Shaping an antibody against a sigma-70-like protein

How does an antibody grip a surface that mixes oily and charged side chains? On this sigma-70-like protein from Dinghuibacter, aromatic rings sit among lysines, arginines and acids. Covering them displaces water, which rewards nonpolar contact but is costly for any charge left without a partner.

Target sequence: MKERNTHLLDVADVPEDTLISLMKAGETKAYRYFFWEYADYVNTLAHSLLSNPEDAQVVMQQIMRDVWTKRKTSWLKAPLKPFLYREVYRQCQPFLEGKRRASLLGRLFRP

Starting antibody Fv: VH: QVQLLESGGKLVKPGGSLRLSCAASGFTFSDDQMIWIRQAPGKGLEWISYIYYDGDVAIYADSLMGRFTISRDNAKNSLYLQMNSLRTEDTAVYYCARGEVFEVSLFFLEIAFDHWGQGTLVTVSS VL: DIVMTQSPLSLPVTPGEPASISCRSSQSRPPGFGLPDVEWYLQKPGQSPQLLIYLVSNRYSGVPDRFSGSGSGTDFTLKISRVEAEDAGVYYCMQDLILSITFGGGTKVEIK

Computed backbone of the complex, before any changes:
């Protein structure tokens, strides 16, 4: 049977499961779409937690890199916005813990 | 070094079938997308089919009307093209090529076909 | 389906002179993932095609800087600033849209 040469990628409303499947398969155009659609959402969430735009960008960049590098695993899951929210929260924790430790150490230093 | 070697091209009669192979070496075959392209004598390049790394998803040029099937065996580092109901217009040199992923800029990925085999000639004639 | 129209069909060039090859896509607007994904390939006589340019303007590793690509929308151009004898062959543009790959008809560059 002839396979269809078209998926829903030529339309504005790409189903999330289709987008995830194409990224898992290695389709770089699906990854570009994902970045286009979700990078600002992720960055905004990280910025709301960290209040430092440089740290927020580090978290966003790491999550976007993880989406590609972990594409062949079961890590990336629909629905995408709740998944990304949880990942932002998880990956922000080291920055918050590091800032608390650095602040504590500064208070302990006395001449 | 990356190497791709097509084989199986020969003379076949119209209506016949033929299976082409592409043997890959020098890279991690299971990580890359693969493509078949053909070139009729004295003509330009024509895309035939594209297969994703896991072999479960394949895309075909509409002009083939379901007569060709692309497949891969990642354990054997091999790509295949099964051609059925052959016609004289299918006479061509058939190339395989690999799709490597390039990072053009941060988070901007692109696939391009950076290595091609030498081609194998299929002749469809009475 | 997308048609990629190349011009000229044949381009005789004196060594050391510039060359320009045009490629026009019939797609009036890109499908839903945005950017035009145009590549350029060179097929030298008796050889397999080789990648020159990917994503409109990026030179593949080892490609001399006399080759440059540009374009947007439906119009794309490959330029060779100073043609050398080894540049002879047939140049193909290609558009890689999701689920569709289309080559141009080719431009034969001949060294006079």
């Amino acid at each position: 049977m002839k396979e269809r040469n078209t998926h829903l990628l030529d339309v504005a409303d790409v189903p999330e499961d289709t987008l995830i499947s194409l990224m898992k398969a290695g389709e770089t155009k699906a990854y570009r779409y994902f970045f286009w659609e979700y990078a600002d959402y992720v960055n905004t969430l990280a910025h709301s937690l960290l209040s430092n735009p440089e740290d927020a960008q580090v978290v966003m960049q790491q999550i976007m890199r993880d989406v590609w590098t972990k594409r062949k695993t079961s890590w990336l899951k629909a629905p995408l916005k709740p998944f990304l929210y949880r990942e932002v929260y998880r990956q922000c924790q080291p920055f918050l813990e590091g800032k608390r430790r650095a602040s504590l150490l500064g208070r302990l230093f006395r001449p | 070094q990356v190497q791709l070697l097509e084989s199986g091209g020969k003379l076949v009669k119209p209506g016949g079938s033929l299976r082409l192979s592409c043997a890959a070496s020098g890279f991690t075959f299971s990580d890359d997308q693969m493509i078949w392209i053909r070139q009729a004598p004295g003509k330009g390049l024509e895309w035939i089919s594209y297969i994703y790394y896991d072999g479960d998803v394949a895309i075909y040029a509409d002009s083939l009307m379901g007569r060709f099937t692309i497949s891969r065996d990642n354990a054997k580092n091999s790509l295949y093209l099964q051609m059925n109901s052959l016609r004289t217009e299918d006479t061509a040199v058939y190339y395989c090529a690999r799709g490597e992923v390039f990072e053009v800029s941060l988070f901007f990925l692109e696939i391009a076909f950076d290595h091609w085999g030498q081609g194998t000639l299929v002749t469809v004639s009475s | 389906d997308i048609v990629m129209t190349q011009s000229p069909l044949s381009l005789p060039v004196t060594p050391g002179e510039p060359a320009s090859i045009s490629c026009r896509s019939s797609q009036s607007r890109p499908p839903g993932f945005g950017l035009p994904d145009v590549e350029w390939y060179l097929q030298k006589p008796g050889q397999s095609p080789q990648l020159l340019i990917y994503l409109v303007s990026n030179r593949y590793s080892g490609v001399p800087d006399r080759f440059s690509g540009s374009g947007s929308g439906t119009d794309f151009t490959l330029k060779i600033s100073r043609v050398e004898a080894e540049d002879a062959g047939v140049y193909y543009c290609m558009q890689d849209l999701i689920l569709s790959i289309t080559f141009g008809g080719g431009t034969k560059v001949e060294i006079k």

Antibody residues are marked HC (heavy chain) or LC (light chain), unmarked residues belong to the target, and numbering runs sequentially along each chain. All structures here are computed models, and the binding outcomes are predictions drawn from them, not measurements. Each round is compared with the reference, the best design so far.

Q: What do HC L106E/L109I do in CDR-H3?

A: The variant is predicted to bind far worse and has no reliable pose. In the reference, HC Leu109 rests against Thr28, Tyr31 and Trp68, while HC Leu106 only grazes Gln61. Isoleucine's different branching may fit poorly, or the new charge may be costly.

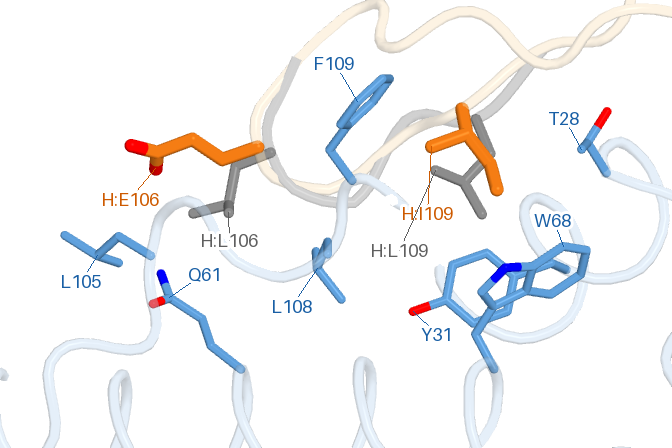
HC L106E/L109I near Thr28, Tyr31, Gln61 and Trp68, with old side chains gray, new ones orange and target residues blue. Each close-up shows one of several predicted models, with close polar atoms joined by dashes; the discussion ignores those that don't recur across predictions.

Q: How about HC V101H in CDR-H3 with LC F33Y in CDR-L1?

A: This pair scores below the reference. HC Val101 normally meets Thr28 and Trp68, and LC Phe33 meets Leu9, Lys29 and Tyr33. Both changes bring polar atoms into packing contacts, a plausible penalty, though the variant's placement is uncertain.

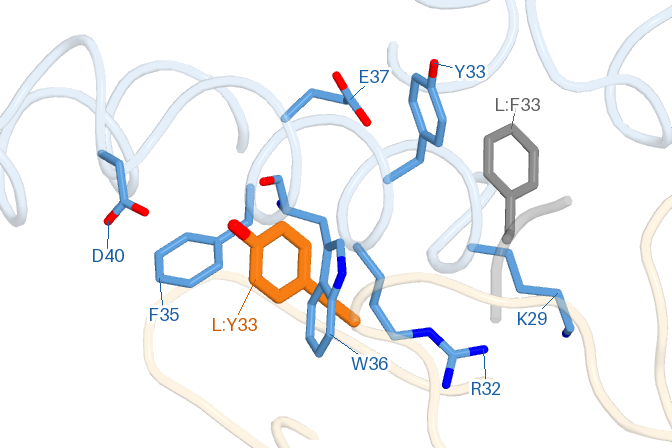
LC F33Y, overlaid on the earlier pose, near Lys29, Tyr33 and Trp36.

Q: What happens with LC P31N in CDR-L1?

A: It is predicted to bind better and becomes the reference. The proline touched Asp10, whereas the asparagine lies against Leu9. The pose shifts: HC Val101 reaches Phe109 and HC Glu103 gains a backbone hydrogen bond to Arg107, while HC Phe107 leaves Tyr31 and Met64. Removing proline's rigid ring may let the antibody settle differently.

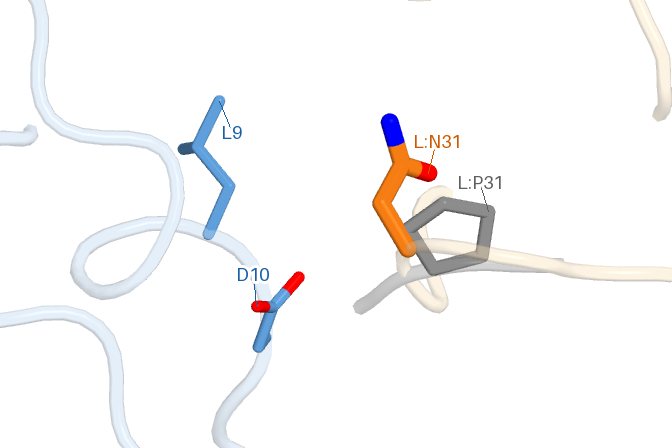
LC P31N beside Leu9 and Asp10.

Q: How do HC L106Q in CDR-H3 and LC I98N in CDR-L3 fare?

A: The calculation strongly disfavors them and finds no dependable pose. HC Leu106 had been leaning on Arg107, and LC Ile98 on Leu9, Glu27 and Lys29. Even charged residues offer hydrocarbon stems to pack against, which these amides may cover poorly.

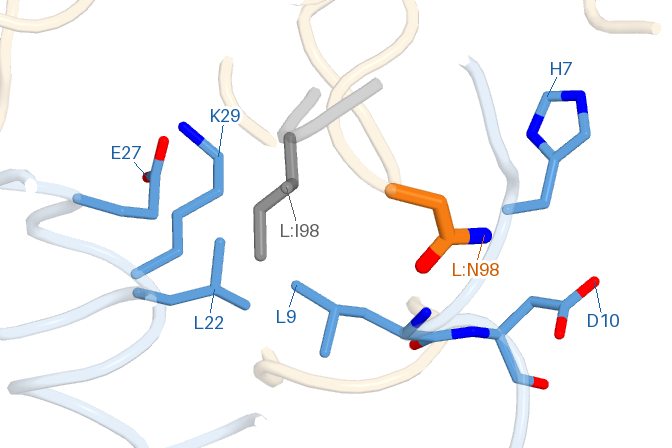
LC I98N near Leu9, Glu27 and Lys29.

Q: What about HC I59Q/S105R, in CDR-H2 and CDR-H3?

A: Predicted binding is about the same, so the reference stays. HC Ile59 contacted Arg4 and HC Ser105 brushed Arg107, but neither replacement holds a contact. In a shifted pose, HC Phe107 regains Tyr31 and Met64 as HC Glu103 loses Arg107, so gains and losses may cancel.

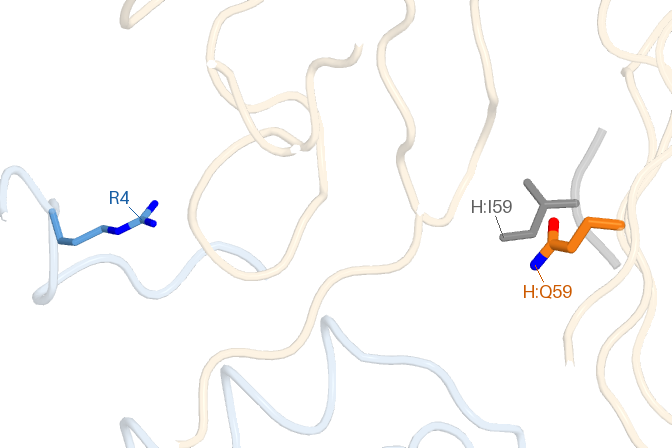
HC I59Q near Arg4.

Q: What follows from HC Y53H in CDR-H2 with LC D37Y in CDR-L1?

A: By the model, this variant is far less likely to bind, and its pose is unresolved. HC Tyr53 hydrogen-bonded to the Lys24 backbone and lay against Ala25 and Lys72. LC Asp37 formed salt bridges with Lys29 and Arg32, which neutral tyrosine cannot do. Either change could be responsible.

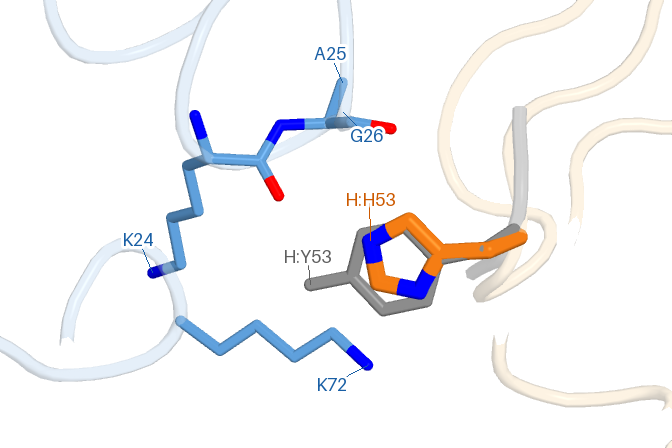
HC Y53H, overlaid on the earlier pose, near Lys24, Ala25 and Lys72.

Q: What does HC Y52V do in CDR-H2?

A: It scores far below the reference, with no convincing pose. The tyrosine covered Ala25 and Glu27 and hydrogen-bonded to the latter. Valine has neither the reach nor the hydroxyl, and because this change comes alone, the loss traces to this position.

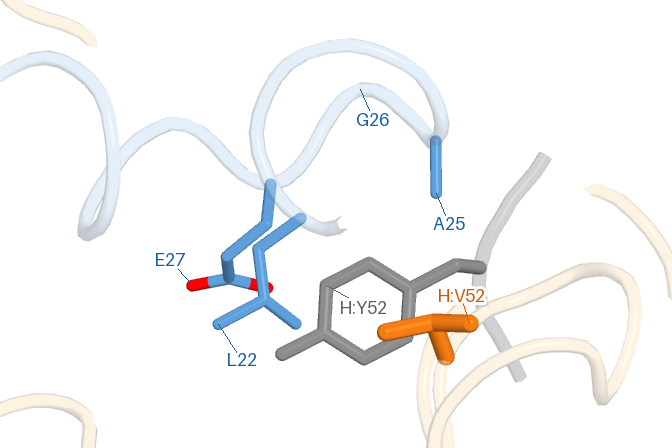
HC Y52V beside Ala25, Gly26 and Glu27.

Q: And HC A58S/E103I, in CDR-H2 and CDR-H3?

A: Binding is predicted to be much weaker, and the model cannot place the antibody reliably. HC Ala58 had no lasting contact, but HC Glu103 hydrogen-bonded to the backbone of Leu108 and Phe109. Isoleucine's side chain cannot, making it the likelier cause.

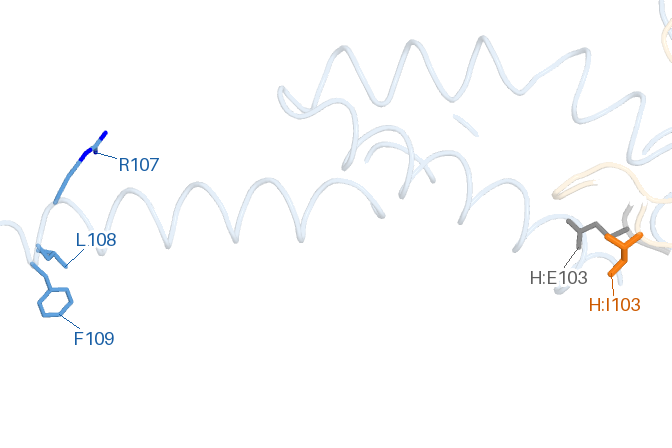
HC E103I near Arg107, Leu108 and Phe109.

Q: What if HC L109E in CDR-H3 accompanies LC F33Y in CDR-L1?

A: The pair is predicted to bind far worse, without a trustworthy pose. HC Leu109 sat among Thr28, Tyr31, Trp68, Leu108 and Phe109, a mostly nonpolar setting where a carboxylate is probably expensive. LC Phe33 touched Leu9 and Tyr33, and the effect of its added hydroxyl cannot be separated out.

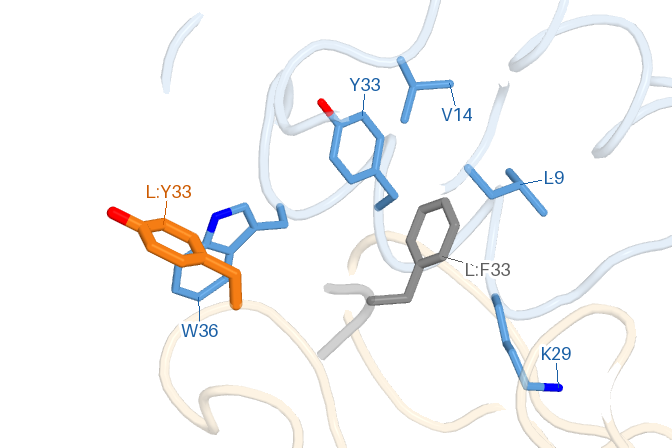
LC F33Y, overlaid on the earlier pose, near Leu9, Tyr33 and Trp36.

Q: How do HC Y50R/V101I, in CDR-H2 and CDR-H3, compare?

A: They are predicted to bind far more tightly, and both enter the reference. HC Tyr50 had no stable contact, whereas arginine forms a salt bridge with Glu27. HC Ile101, one carbon larger than valine, keeps Thr28 and Phe109 and adds Trp68. HC Val57 also meets Ala25. Charge pairing and fuller packing may both contribute.

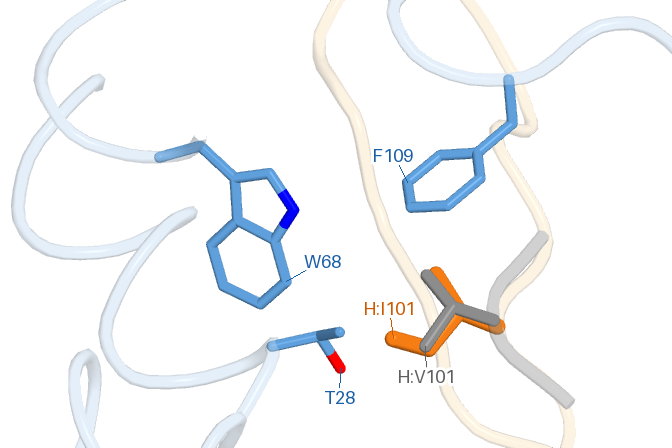
HC V101I among Thr28, Trp68 and Phe109.

Q: What comes of HC D56M/S105F, in CDR-H2 and CDR-H3?

A: The calculation disfavors them. Neither original residue engaged the target much; now methionine only skims Lys2 and phenylalanine finds no partner. The cost may be indirect, since HC Val57 loses Ala25, HC Ile101 loses Phe109, and HC Glu103 loses its backbone bond to Arg107.

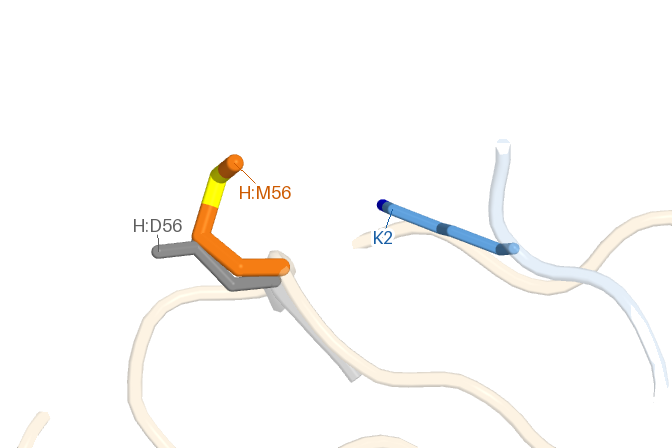
HC D56M near Lys2.

Q: What does HC V57I do in CDR-H2?

A: It scores about level with the reference and is not kept. Valine's packing against Ala25 gives way to glancing contacts with Ser21, Leu22 and Ala25, so the extra carbon seems to find no pocket to fill.

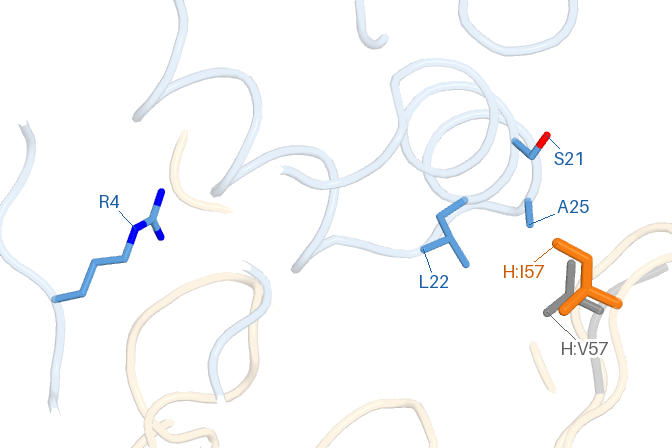
HC V57I near Ser21, Leu22 and Ala25.

Q: How about HC E103I in CDR-H3 with LC L55N in CDR-L2?

A: This variant is predicted to bind more weakly. Isoleucine gives up the glutamate's hold on Arg107, Leu108 and Phe109, and nearby HC residues lose contacts with that stretch too. LC Leu55 merely grazed Arg32, and asparagine makes no lasting contact. Suspicion again falls on losing the glutamate, though that change is not isolated.

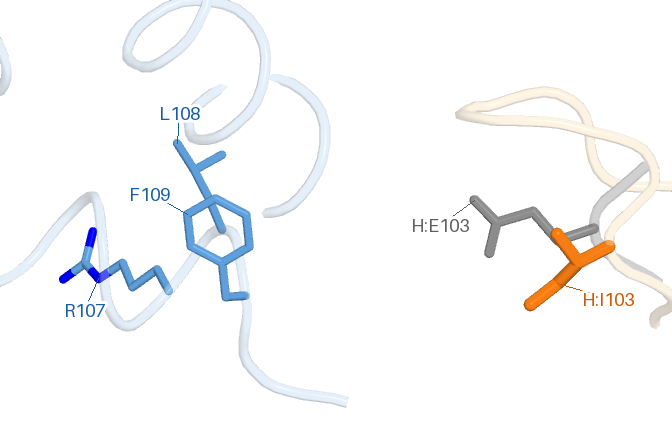
HC E103I beside Arg107, Leu108 and Phe109.

Q: What happens with HC Y52E/L106V, in CDR-H2 and CDR-H3?

A: They score far below the reference. HC Glu52 loses the tyrosine's bond to Glu27 and pairs with Arg71 and Lys72 in a shifted pose. HC Val106 scarcely reaches Arg107, where leucine had packed, while HC Tyr53 leaves Ala25 and HC Ile111 leaves Thr28. New salt bridges apparently do not repay the lost fit.

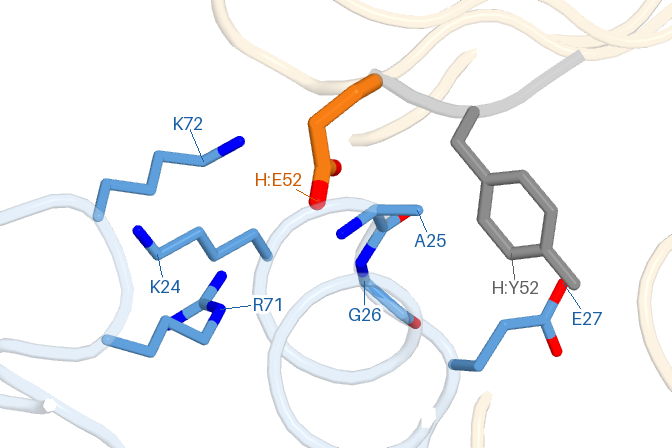
HC Y52E near Glu27, Arg71 and Lys72.

Q: What about HC E110T in CDR-H3 with LC I98R in CDR-L3?

A: The pair is predicted to bind better and becomes the reference. HC Thr110 gives up the glutamate's salt bridge to Arg32, only brushing that residue and Thr28. LC Arg98 keeps isoleucine's contact with Leu9, adding a salt bridge to Asp10 and a backbone hydrogen bond to Lys29. Arginine's long stem and charged tip may suit this spot in a way the earlier asparagine could not, but neither change can claim the gain alone.

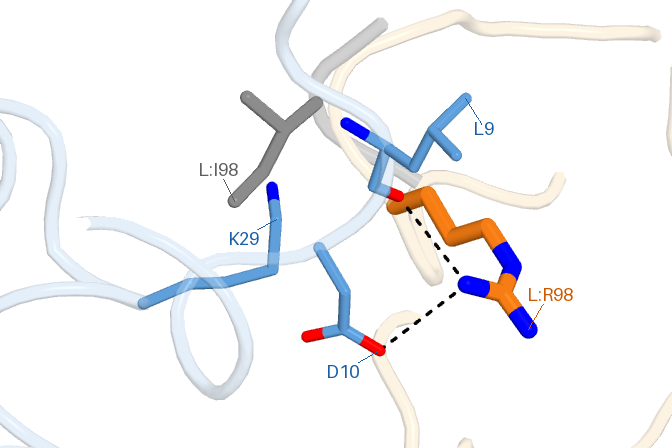
LC I98R near Leu9, Asp10 and Lys29, with the old binder overlaid on the new pose.

The best design overall carries HC Y50R/V101I/E110T and LC P31N/I98R. It is predicted to bind far better than the start, with a confidently modelled interface.

Final sequence: VH: QVQLLESGGKLVKPGGSLRLSCAASGFTFSDDQMIWIRQAPGKGLEWISRIYYDGDVAIYADSLMGRFTISRDNAKNSLYLQMNSLRTEDTAVYYCARGEIFEVSLFFLTIAFDHWGQGTLVTVSS VL: DIVMTQSPLSLPVTPGEPASISCRSSQSRPNGFGLPDVEWYLQKPGQSPQLLIYLVSNRYSGVPDRFSGSGSGTDFTLKISRVEAEDAGVYYCMQDLRLSITFGGGTKVEIK

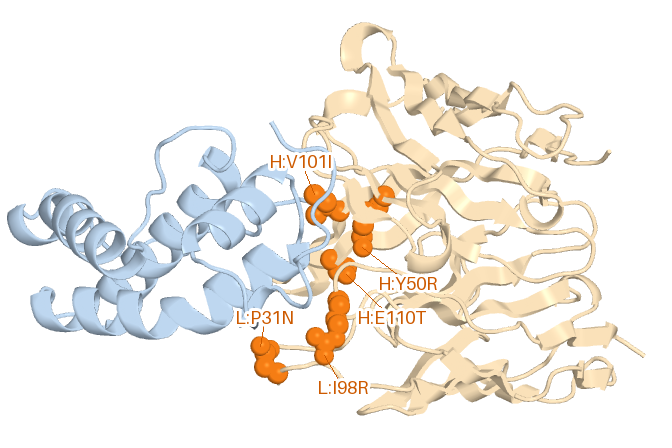
The whole final complex, with the target pale blue, the binder pale orange and side chains that differ from the start as orange spheres.

What does this target want? The predictions favor a nonpolar CDR-H3 core, with HC Ile101 and HC Leu109 against Thr28, Trp68 and Phe109, and HC Phe107 against Tyr31, Phe35 and Met64. Beside it, they favor a hydrogen-bond acceptor, HC Glu103, for the backbone of the target's tail. The clearest single preference is for HC Tyr52, which offers a ring and a hydroxyl to Ala25 and Glu27.

Around these, the favored design matches charges: HC Arg50 with Glu27, LC Arg98 with Asp10, LC Asp37 with Arg32, LC Asp96 with Lys29, and HC Asp31 with Lys72. Asparagine is also preferred to proline at LC position 31.

Although most evidence comes from paired changes, the predictions argue against polar groups in the core, replacing HC Leu106 or HC Leu109, and removing the contacting tyrosines or HC Glu103. Extra bulk at the fringe brings no predicted gain, and new salt bridges appear useful only when the surrounding packing survives.